The surface covered by this nanobody is a patchwork of short strands, helices and loops on a bacterial cysteine-rich CPCC domain-containing protein. Aromatic and aliphatic side chains lie there among polar and charged ones.

Target sequence: MDSNKYGKFPCPCCGYYTLKYKADNTFQICPVCYWEDDGVQLHDIDYNGGANTVSLREAKINFEKFGVIEKHFREFVRPPLQDEKK

Starting nanobody sequence: EVQLVESGGGLVQPGGSLRLSCAASGFTFSYYAMSWVRQAPGKGLEWIGRISRGGKAAYNPSLQSLVTISRDNSKNTLYLQMNSLRAEDTATYYCARDPPGNPLEYDYWGQGTTVTVSS

The predicted pose of the binder on its target:
Amino acid sequence: MDSNKYGKFPCPCCGYYTLKYKADNTFQICPVCYWEDDGVQLHDIDYNGGANTVSLREAKINFEKFGVIEKHFREFVRPPLQDEKK
Amino acid sequence: EVQLVESGGGLVQPGGSLRLSCAASGFTFSYYAMSWVRQAPGKGLEWIGRISRGGKAAYNPSLQSLVTISRDNSKNTLYLQMNSLRAEDTATYYCARDPPGNPLEYDYWGQGTTVTVSS
Repeated sequence: MDSNKYGKFPCPCCGYYTLKYKADNTFQICPVCYWEDDGVQLHDIDYNGGANTVSLREAKINFEKFGVIEKHFREFVRPPLQDEKK
Repeated sequence: EVQLVESGGGLVQPGGSLRLSCAASGFTFSYYAMSWVRQAPGKGLEWIGRISRGGKAAYNPSLQSLVTISRDNSKNTLYLQMNSLRAEDTATYYCARDPPGNPLEYDYWGQGTTVTVSS
């Protein structure tokens, strides 16, 4: 997906437009869910043990449940900003 | 208080090797990506490489064959191994913390350690 009207790109995990560059092995860390853009995990959704211990599939499930990719990051994230929502 | 302290710099002969360390304190080291950056005398900052939370590194292509970045999260320590050093590698070497959402826009820096490559 391309950038939003503010020039931001969607996080592969949470979908909020939190990334400065289009995700593909950029090592950007999403400030909303804490997903790190690992190209192997992006293209193999079940691959765990990359930059993120959890796979992208597991991270998406965790985000729906807890608002972060893993619970222990909860105090290190923030809500999406207005220009990150769409 | 976030602190990053580099060590291991010094005088080394051309062709030599050197391992730098960066001791981290005041934050959960394993939660952050980290970078090494250097500044040669009278020059601007040059990015050396970045290492993910889990230890996966990416490098400046011009330096990739000369450097290896690693980390030991159990010791809160970041490492830079340098090989085949040349006079142009004389610089102050800094470790830096990469915040979420802003890659390569470091929020905390170390004081630096100086490497001099000379005969």

All structures and changes in binding described here were computed, and none was measured. Residues are numbered sequentially along each chain, not by an antibody scheme. Every mutation was in the binder, and each variant was built on the best design so far and compared with it.

The first variant put aspartate in place of Pro99 and leucine in place of Gly101, both in CDR3. The starting design had no reliable position on the target, so neither original residue had known partners. The pair ranked about the same, and the start was retained. Leu101 rested against target Pro31, while Asp99 found no lasting contact. Any benefit from the leucine may have been small or offset by the aspartate.

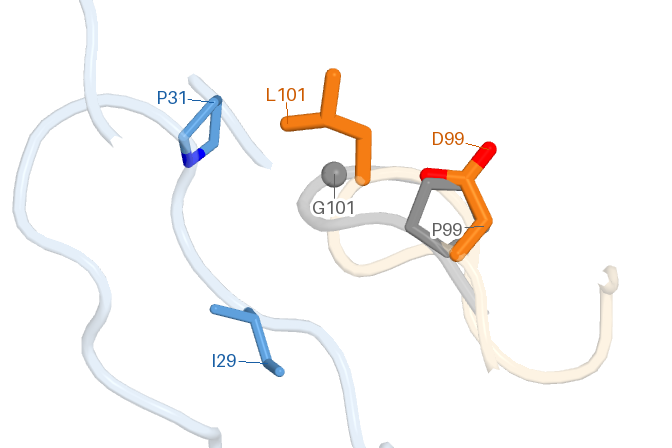
Leucine in place of Gly101 and aspartate in place of Pro99, with old side chains gray, new ones orange, and target Ile29 and Pro31 blue. Throughout, dashed lines are the polar contacts of just the one model drawn; the text follows the consensus of the predictions, so the two can differ.

Leucine in place of Gly101 was next combined with glycine in place of Ala33 in CDR1, whose contacts were also unknown. Predicted binding was essentially unchanged, and neither mutation was kept. The placement remained uncertain, leaving no contacts to interpret.

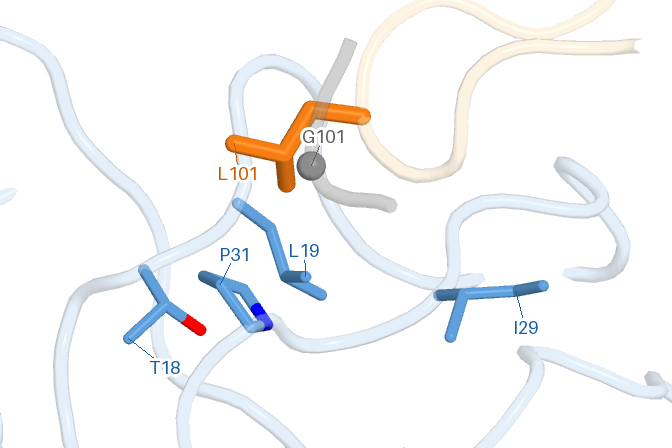
Leucine in place of Gly101, near target Thr18, Leu19, Ile29 and Pro31.

In CDR2, histidine went in place of Ser52, another residue without assignable partners. This variant ranked worse and was set aside. It had no dependable pose either, so crowding by the larger ring was only a possibility.

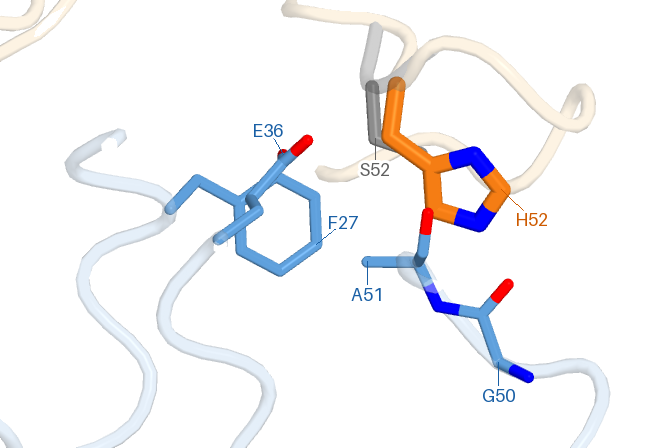
Histidine in place of Ser52, with target Phe27, Glu36, Gly50 and Ala51.

Asparagine in place of Ser52 brought a smaller polar group than histidine to the same spot. It was predicted to bind more weakly than the start, which remained the best design so far. No contacts could be trusted, but the two results together suggested a preference for serine's small size.

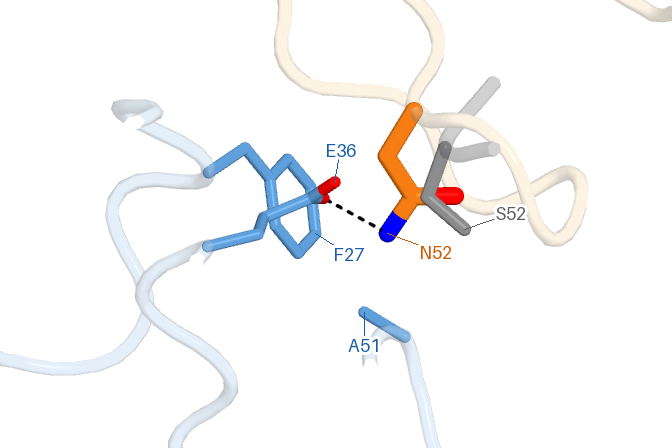
Asparagine in place of Ser52, beside target Phe27, Glu36 and Ala51.

Further along CDR2 came tyrosine in place of Ala58, whose contacts were likewise undefined. The variant was predicted to bind better and became the best design so far. The nanobody now had a credible pose, in which Tyr58 lay against target Phe27 and hydrogen-bonded to target Glu36. A ring tipped with a hydroxyl probably suited this pairing of aromatic and acidic groups better than a lone methyl did.

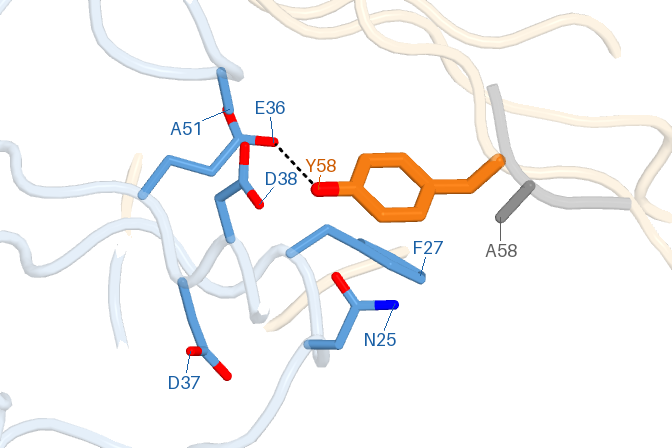
Tyrosine in place of Ala58, with target residues including Phe27 and Glu36.

With Tyr58 carried forward, CDR3 received tryptophan in place of both Pro100 and Gly101. The proline had nestled against target Ile29, Pro31 and Tyr34, and the glycine had shared a main-chain hydrogen bond with that isoleucine. The result ranked far worse and was dropped. A clear pose was lost, plausibly because two bulky rings could not fit where the loop ran so close to the target.

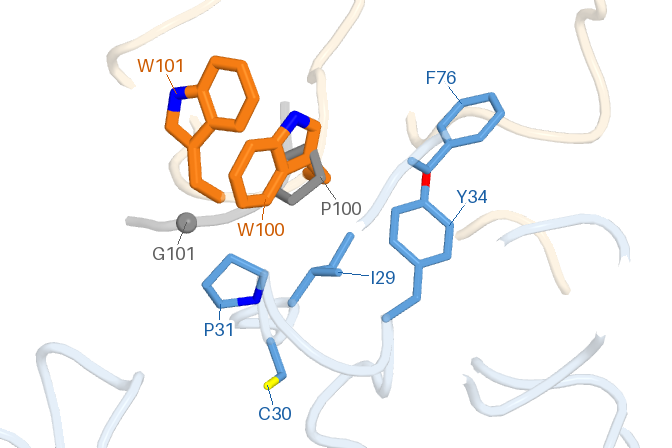
Tryptophans in place of Pro100 and Gly101, among target Ile29, Cys30, Pro31, Tyr34 and Phe76.

Another pair placed arginine in place of Tyr32 in CDR1 and proline in place of Arg50 in CDR2. Tyr32 had touched target Phe76. Arg50 had formed a salt bridge with target Glu36, while leaning on target Phe27 and hydrogen-bonding to its backbone. The mutations were predicted to destabilize the complex greatly and were not kept. No reliable arrangement emerged. Losing the salt bridge, losing the aromatic contact or straining the backbone with proline could each have contributed.

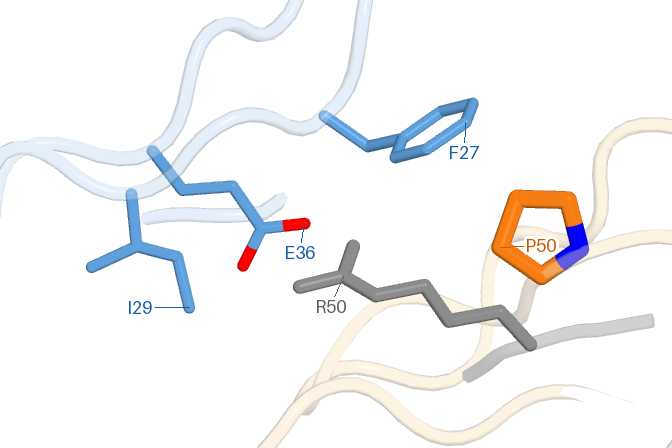
Proline in place of Arg50, with target Phe27, Ile29 and Glu36.

Serine in place of Tyr58 shortened the side chain that had reached target Phe27 and Glu36. It ranked worse, so tyrosine stayed. Ser58 still touched the phenylalanine but made no hydrogen bond to the glutamate, presumably because its hydroxyl fell short.

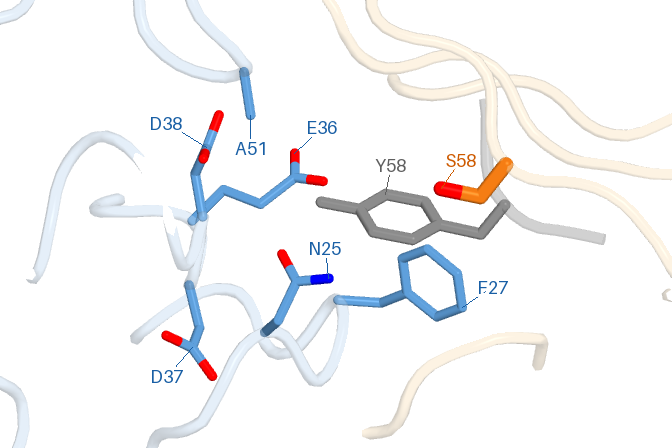
Serine in place of Tyr58, near target Asn25, Phe27 and Glu36.

Serine was then tried in place of Asp98, a CDR3 residue with no persistent target contact. This variant was predicted to bind far more weakly and was discarded. Its position on the target became uncertain, which direct contacts did not explain. The aspartate may have helped hold the loop in shape from within the nanobody.

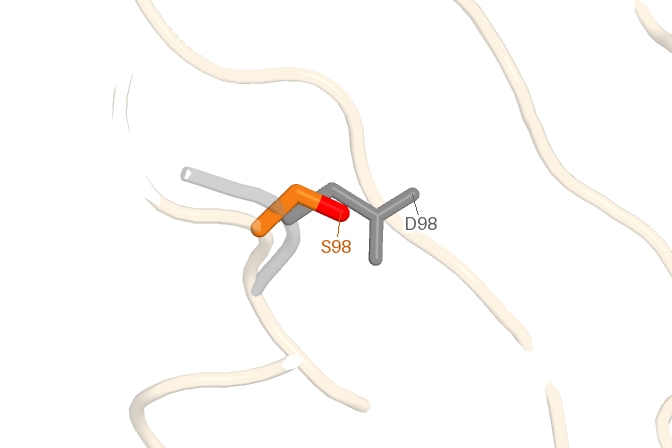
Serine in place of Asp98, laid onto the earlier design's pose, with no target residue close enough to draw.

Isoleucine in place of Arg50 changed only the residue that had engaged target Phe27 and paired with target Glu36. The ranking was far worse, and arginine was retained. The variant could not be placed with confidence. Isoleucine can neither form a salt bridge nor donate a side-chain hydrogen bond, so arginine's charge and reach probably mattered here.

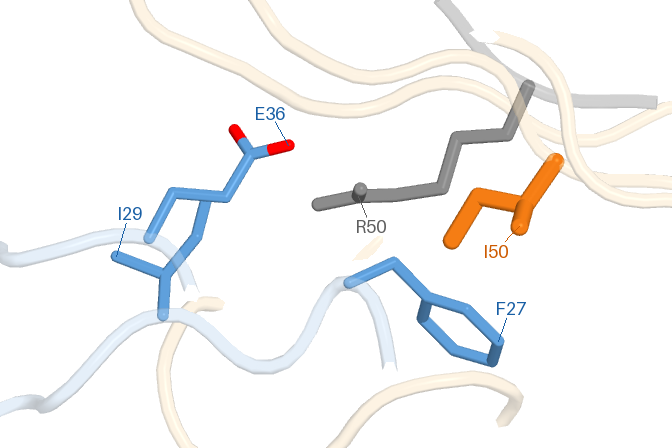
Isoleucine in place of Arg50, beside target Phe27, Ile29 and Glu36.

Next came arginine in place of Ser52, which in the best design so far sat against target Ala51. Predicted binding was much weaker, and serine stayed. No settled pose remained. Although acidic target residues lay nearby, there was probably too little room for arginine, in keeping with the histidine and asparagine results.

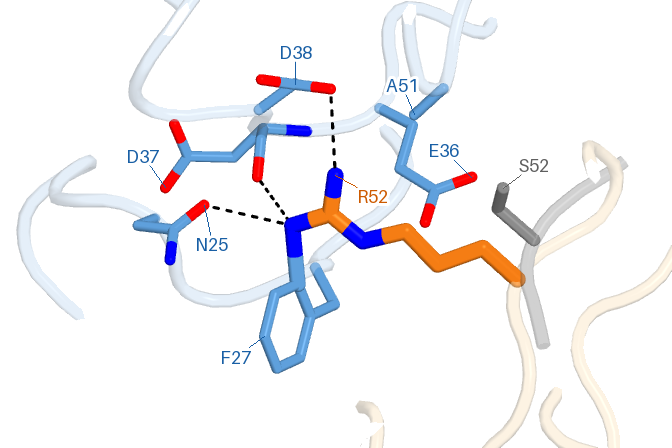
Arginine in place of Ser52, with target residues including Glu36, Asp38 and Ala51.

Histidine in place of Lys56 in CDR2 was paired with isoleucine in place of Pro100. The lysine had hydrogen-bonded to target Asn25, touched target Ala51 and formed a salt bridge with target Asp38. The proline had covered target Ile29, Pro31 and Tyr34. This combination ranked far worse and was abandoned. With no trustworthy pose, a lost charge pair could not be told apart from a reshaped CDR3 as the cause.

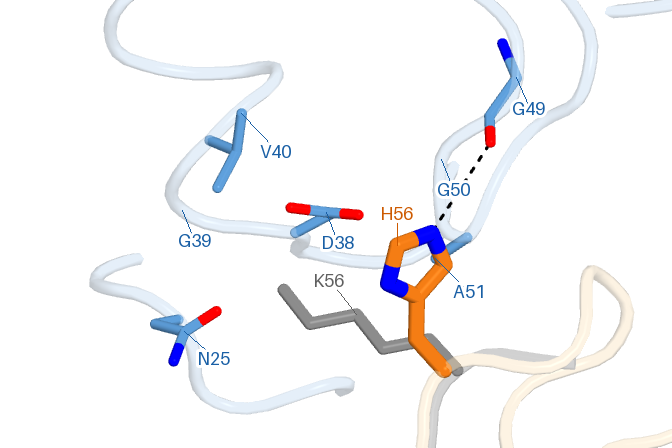
Histidine in place of Lys56, near target Asn25, Asp38, Gly39 and Ala51.

Histidine in place of Lys56, the partner of target Asp38, also appeared with threonine in place of Tyr31. That CDR1 tyrosine had lain against target His72, Phe73 and Phe76, with its backbone hydrogen-bonded to target Tyr34. The variant was predicted to bind far worse and was not adopted. Its placement was unresolved. Two poor results cast suspicion on the mostly uncharged histidine, but it was never tested alone, and threonine also removed an aromatic ring.

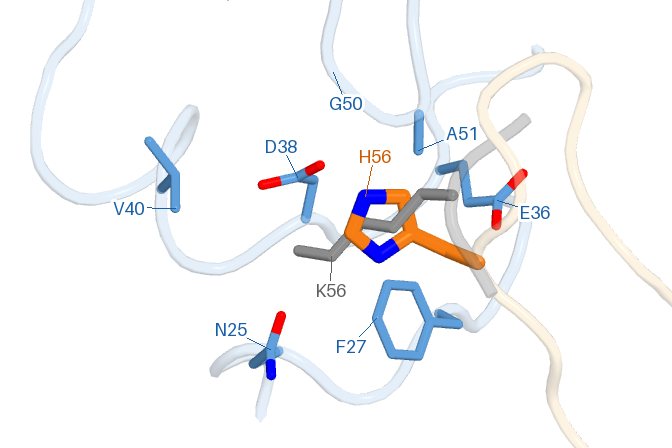
Histidine in place of Lys56, with target Asn25, Glu36, Asp38 and Ala51 among those drawn.

The following variant had threonine in place of Ser52, next to target Ala51, and serine in place of Tyr58, the partner of target Phe27 and Glu36. It ranked far worse and was left behind. Unlike the variant with Ser58 alone, it had no convincing pose. The larger penalty suggested that even one extra methyl group at position 52 was unwelcome, at least alongside Ser58.

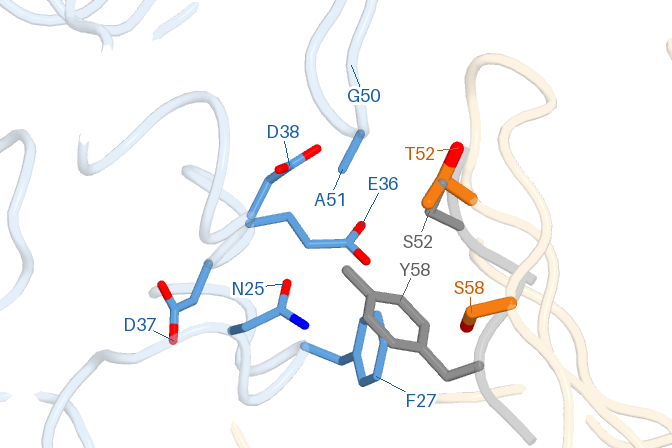
Threonine in place of Ser52 and serine in place of Tyr58, near target Phe27, Glu36 and Ala51.

Arginine in place of Ser52, the neighbour of target Ala51, returned together with phenylalanine in place of Pro103. This CDR3 proline had rested on target Phe27 and Gln28. The pair was predicted to destabilize the complex severely and was rejected. No contacts could be assigned. Since the arginine had been very damaging alone, little could be learned about the phenylalanine.

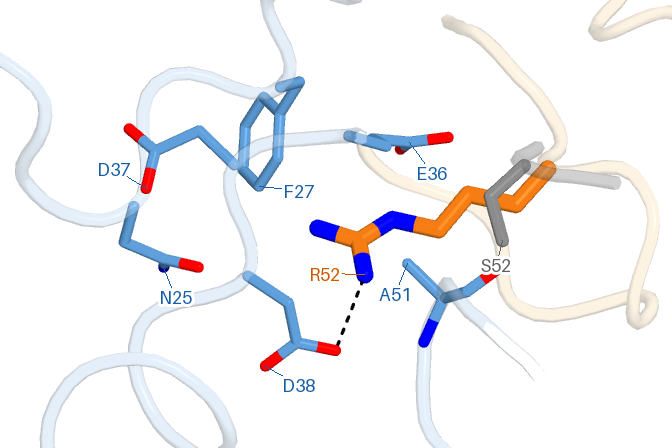
Arginine in place of Ser52, amid target Asn25, Phe27, Glu36 and Ala51.

Asparagine in place of Tyr58 came with phenylalanine in place of Leu104 in CDR3. The tyrosine had engaged target Phe27 and Glu36, whereas the leucine had no regular partner. This variant was predicted to bind far more tightly and became the best design so far. Both Asn58 and Phe104 met target Phe27, although the hydrogen bonds from binder position 58 to target Glu36 and from binder Arg50 to the target backbone disappeared. The new contact between aromatic rings may have outweighed those losses, but neither mutation was tested separately.

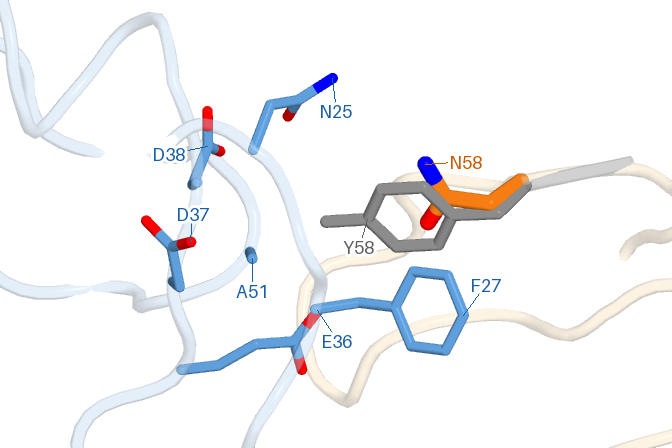
Asparagine in place of Tyr58, with target residues including Asn25, Phe27 and Glu36.

On the design carrying Asn58 and Phe104, threonine went in place of Arg53 in CDR2. The arginine had stretched along target Tyr34 and Phe73 and hydrogen-bonded to target Asn52. The variant ranked worse, so arginine stayed. Thr53 only grazed target Glu36, Ala51 and Phe73. Binder Tyr31 and Ser52 gained hydrogen bonds to the target backbone, but losses elsewhere included the contact of binder Trp47 with target Phe27 and the bond from binder Lys56 to target Asn25. Threonine was probably too short to cover the rings and reach a polar partner as well.

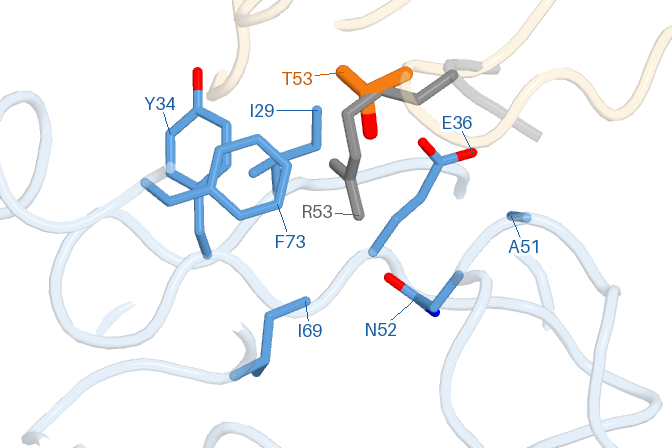
Threonine in place of Arg53, near target Tyr34, Glu36, Ala51, Asn52 and Phe73.

Phenylalanine in place of Tyr31 was combined with glutamate in place of Pro99. The tyrosine had contacted target Tyr34, His72, Phe73 and Phe76, while the proline had just brushed target Ile29. Predicted binding was far worse, and neither mutation was kept. Phe31 preserved the tyrosine's contacts, and Glu99 found no stable partner. New hydrogen bonds appeared, including one from binder Asn102 to target Lys20, but binder Trp47 left target Phe27, and binder Gly54 and Lys56 lost their bonds to target Ala51 and Asn25, respectively. Removing the rigid proline may have shifted the fit, though an effect of the missing hydroxyl could not be excluded.

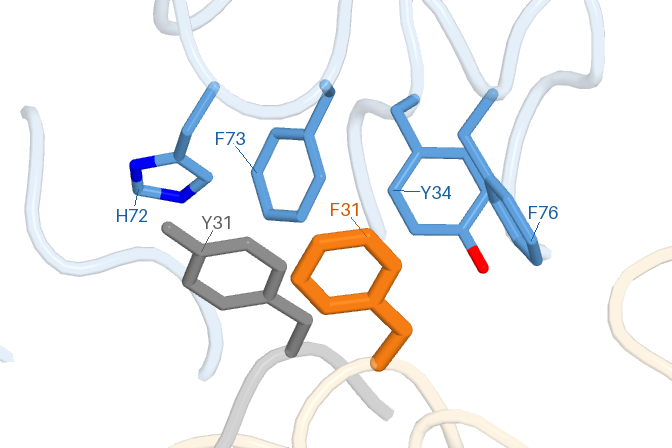
Phenylalanine in place of Tyr31, with target Tyr34, His72, Phe73 and Phe76.

The best design overall carried asparagine in place of Ala58 and phenylalanine in place of Leu104. It ranked far better than the start, and its interface was predicted with moderate confidence.

Final nanobody sequence: EVQLVESGGGLVQPGGSLRLSCAASGFTFSYYAMSWVRQAPGKGLEWIGRISRGGKANYNPSLQSLVTISRDNSKNTLYLQMNSLRAEDTATYYCARDPPGNPFEYDYWGQGTTVTVSS

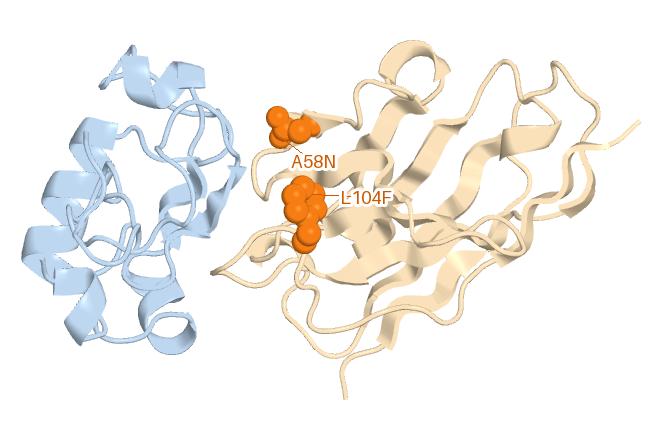
The whole final complex, with the target pale blue, the binder pale orange and the side chains that differ from the start as orange spheres.

The predictions favor a binder that surrounds target Phe27, here with framework Trp47, Arg50, Asn58 and Phe104. Tyrosine outranked alanine and serine at position 58, but asparagine there together with an aromatic ring at 104 did best. They also favor long, positive side chains in CDR2: Arg50 for target Glu36, Lys56 for target Asp38, and Arg53 across target Tyr34 and Phe73. Among these, a small Ser52 hydrogen-bonded to target Glu36, and Gly54 paired with the backbone of target Ala51. The aromatic Tyr31 and Tyr32 of CDR1 covered the target's helical patch around Phe76, while the compact Pro100 and Gly101 of CDR3 lay along target Ile29 and Pro103 met target Tyr21 and Gln28. Those five binder positions were changed only in paired mutations, so their individual needs are less certain.

The predictions argue against enlarging binder Ser52, replacing the CDR2 arginines with shorter neutral residues, or crowding positions 100 and 101 with large rings. They also favor keeping binder Asp98, even though it made no lasting contact with the target.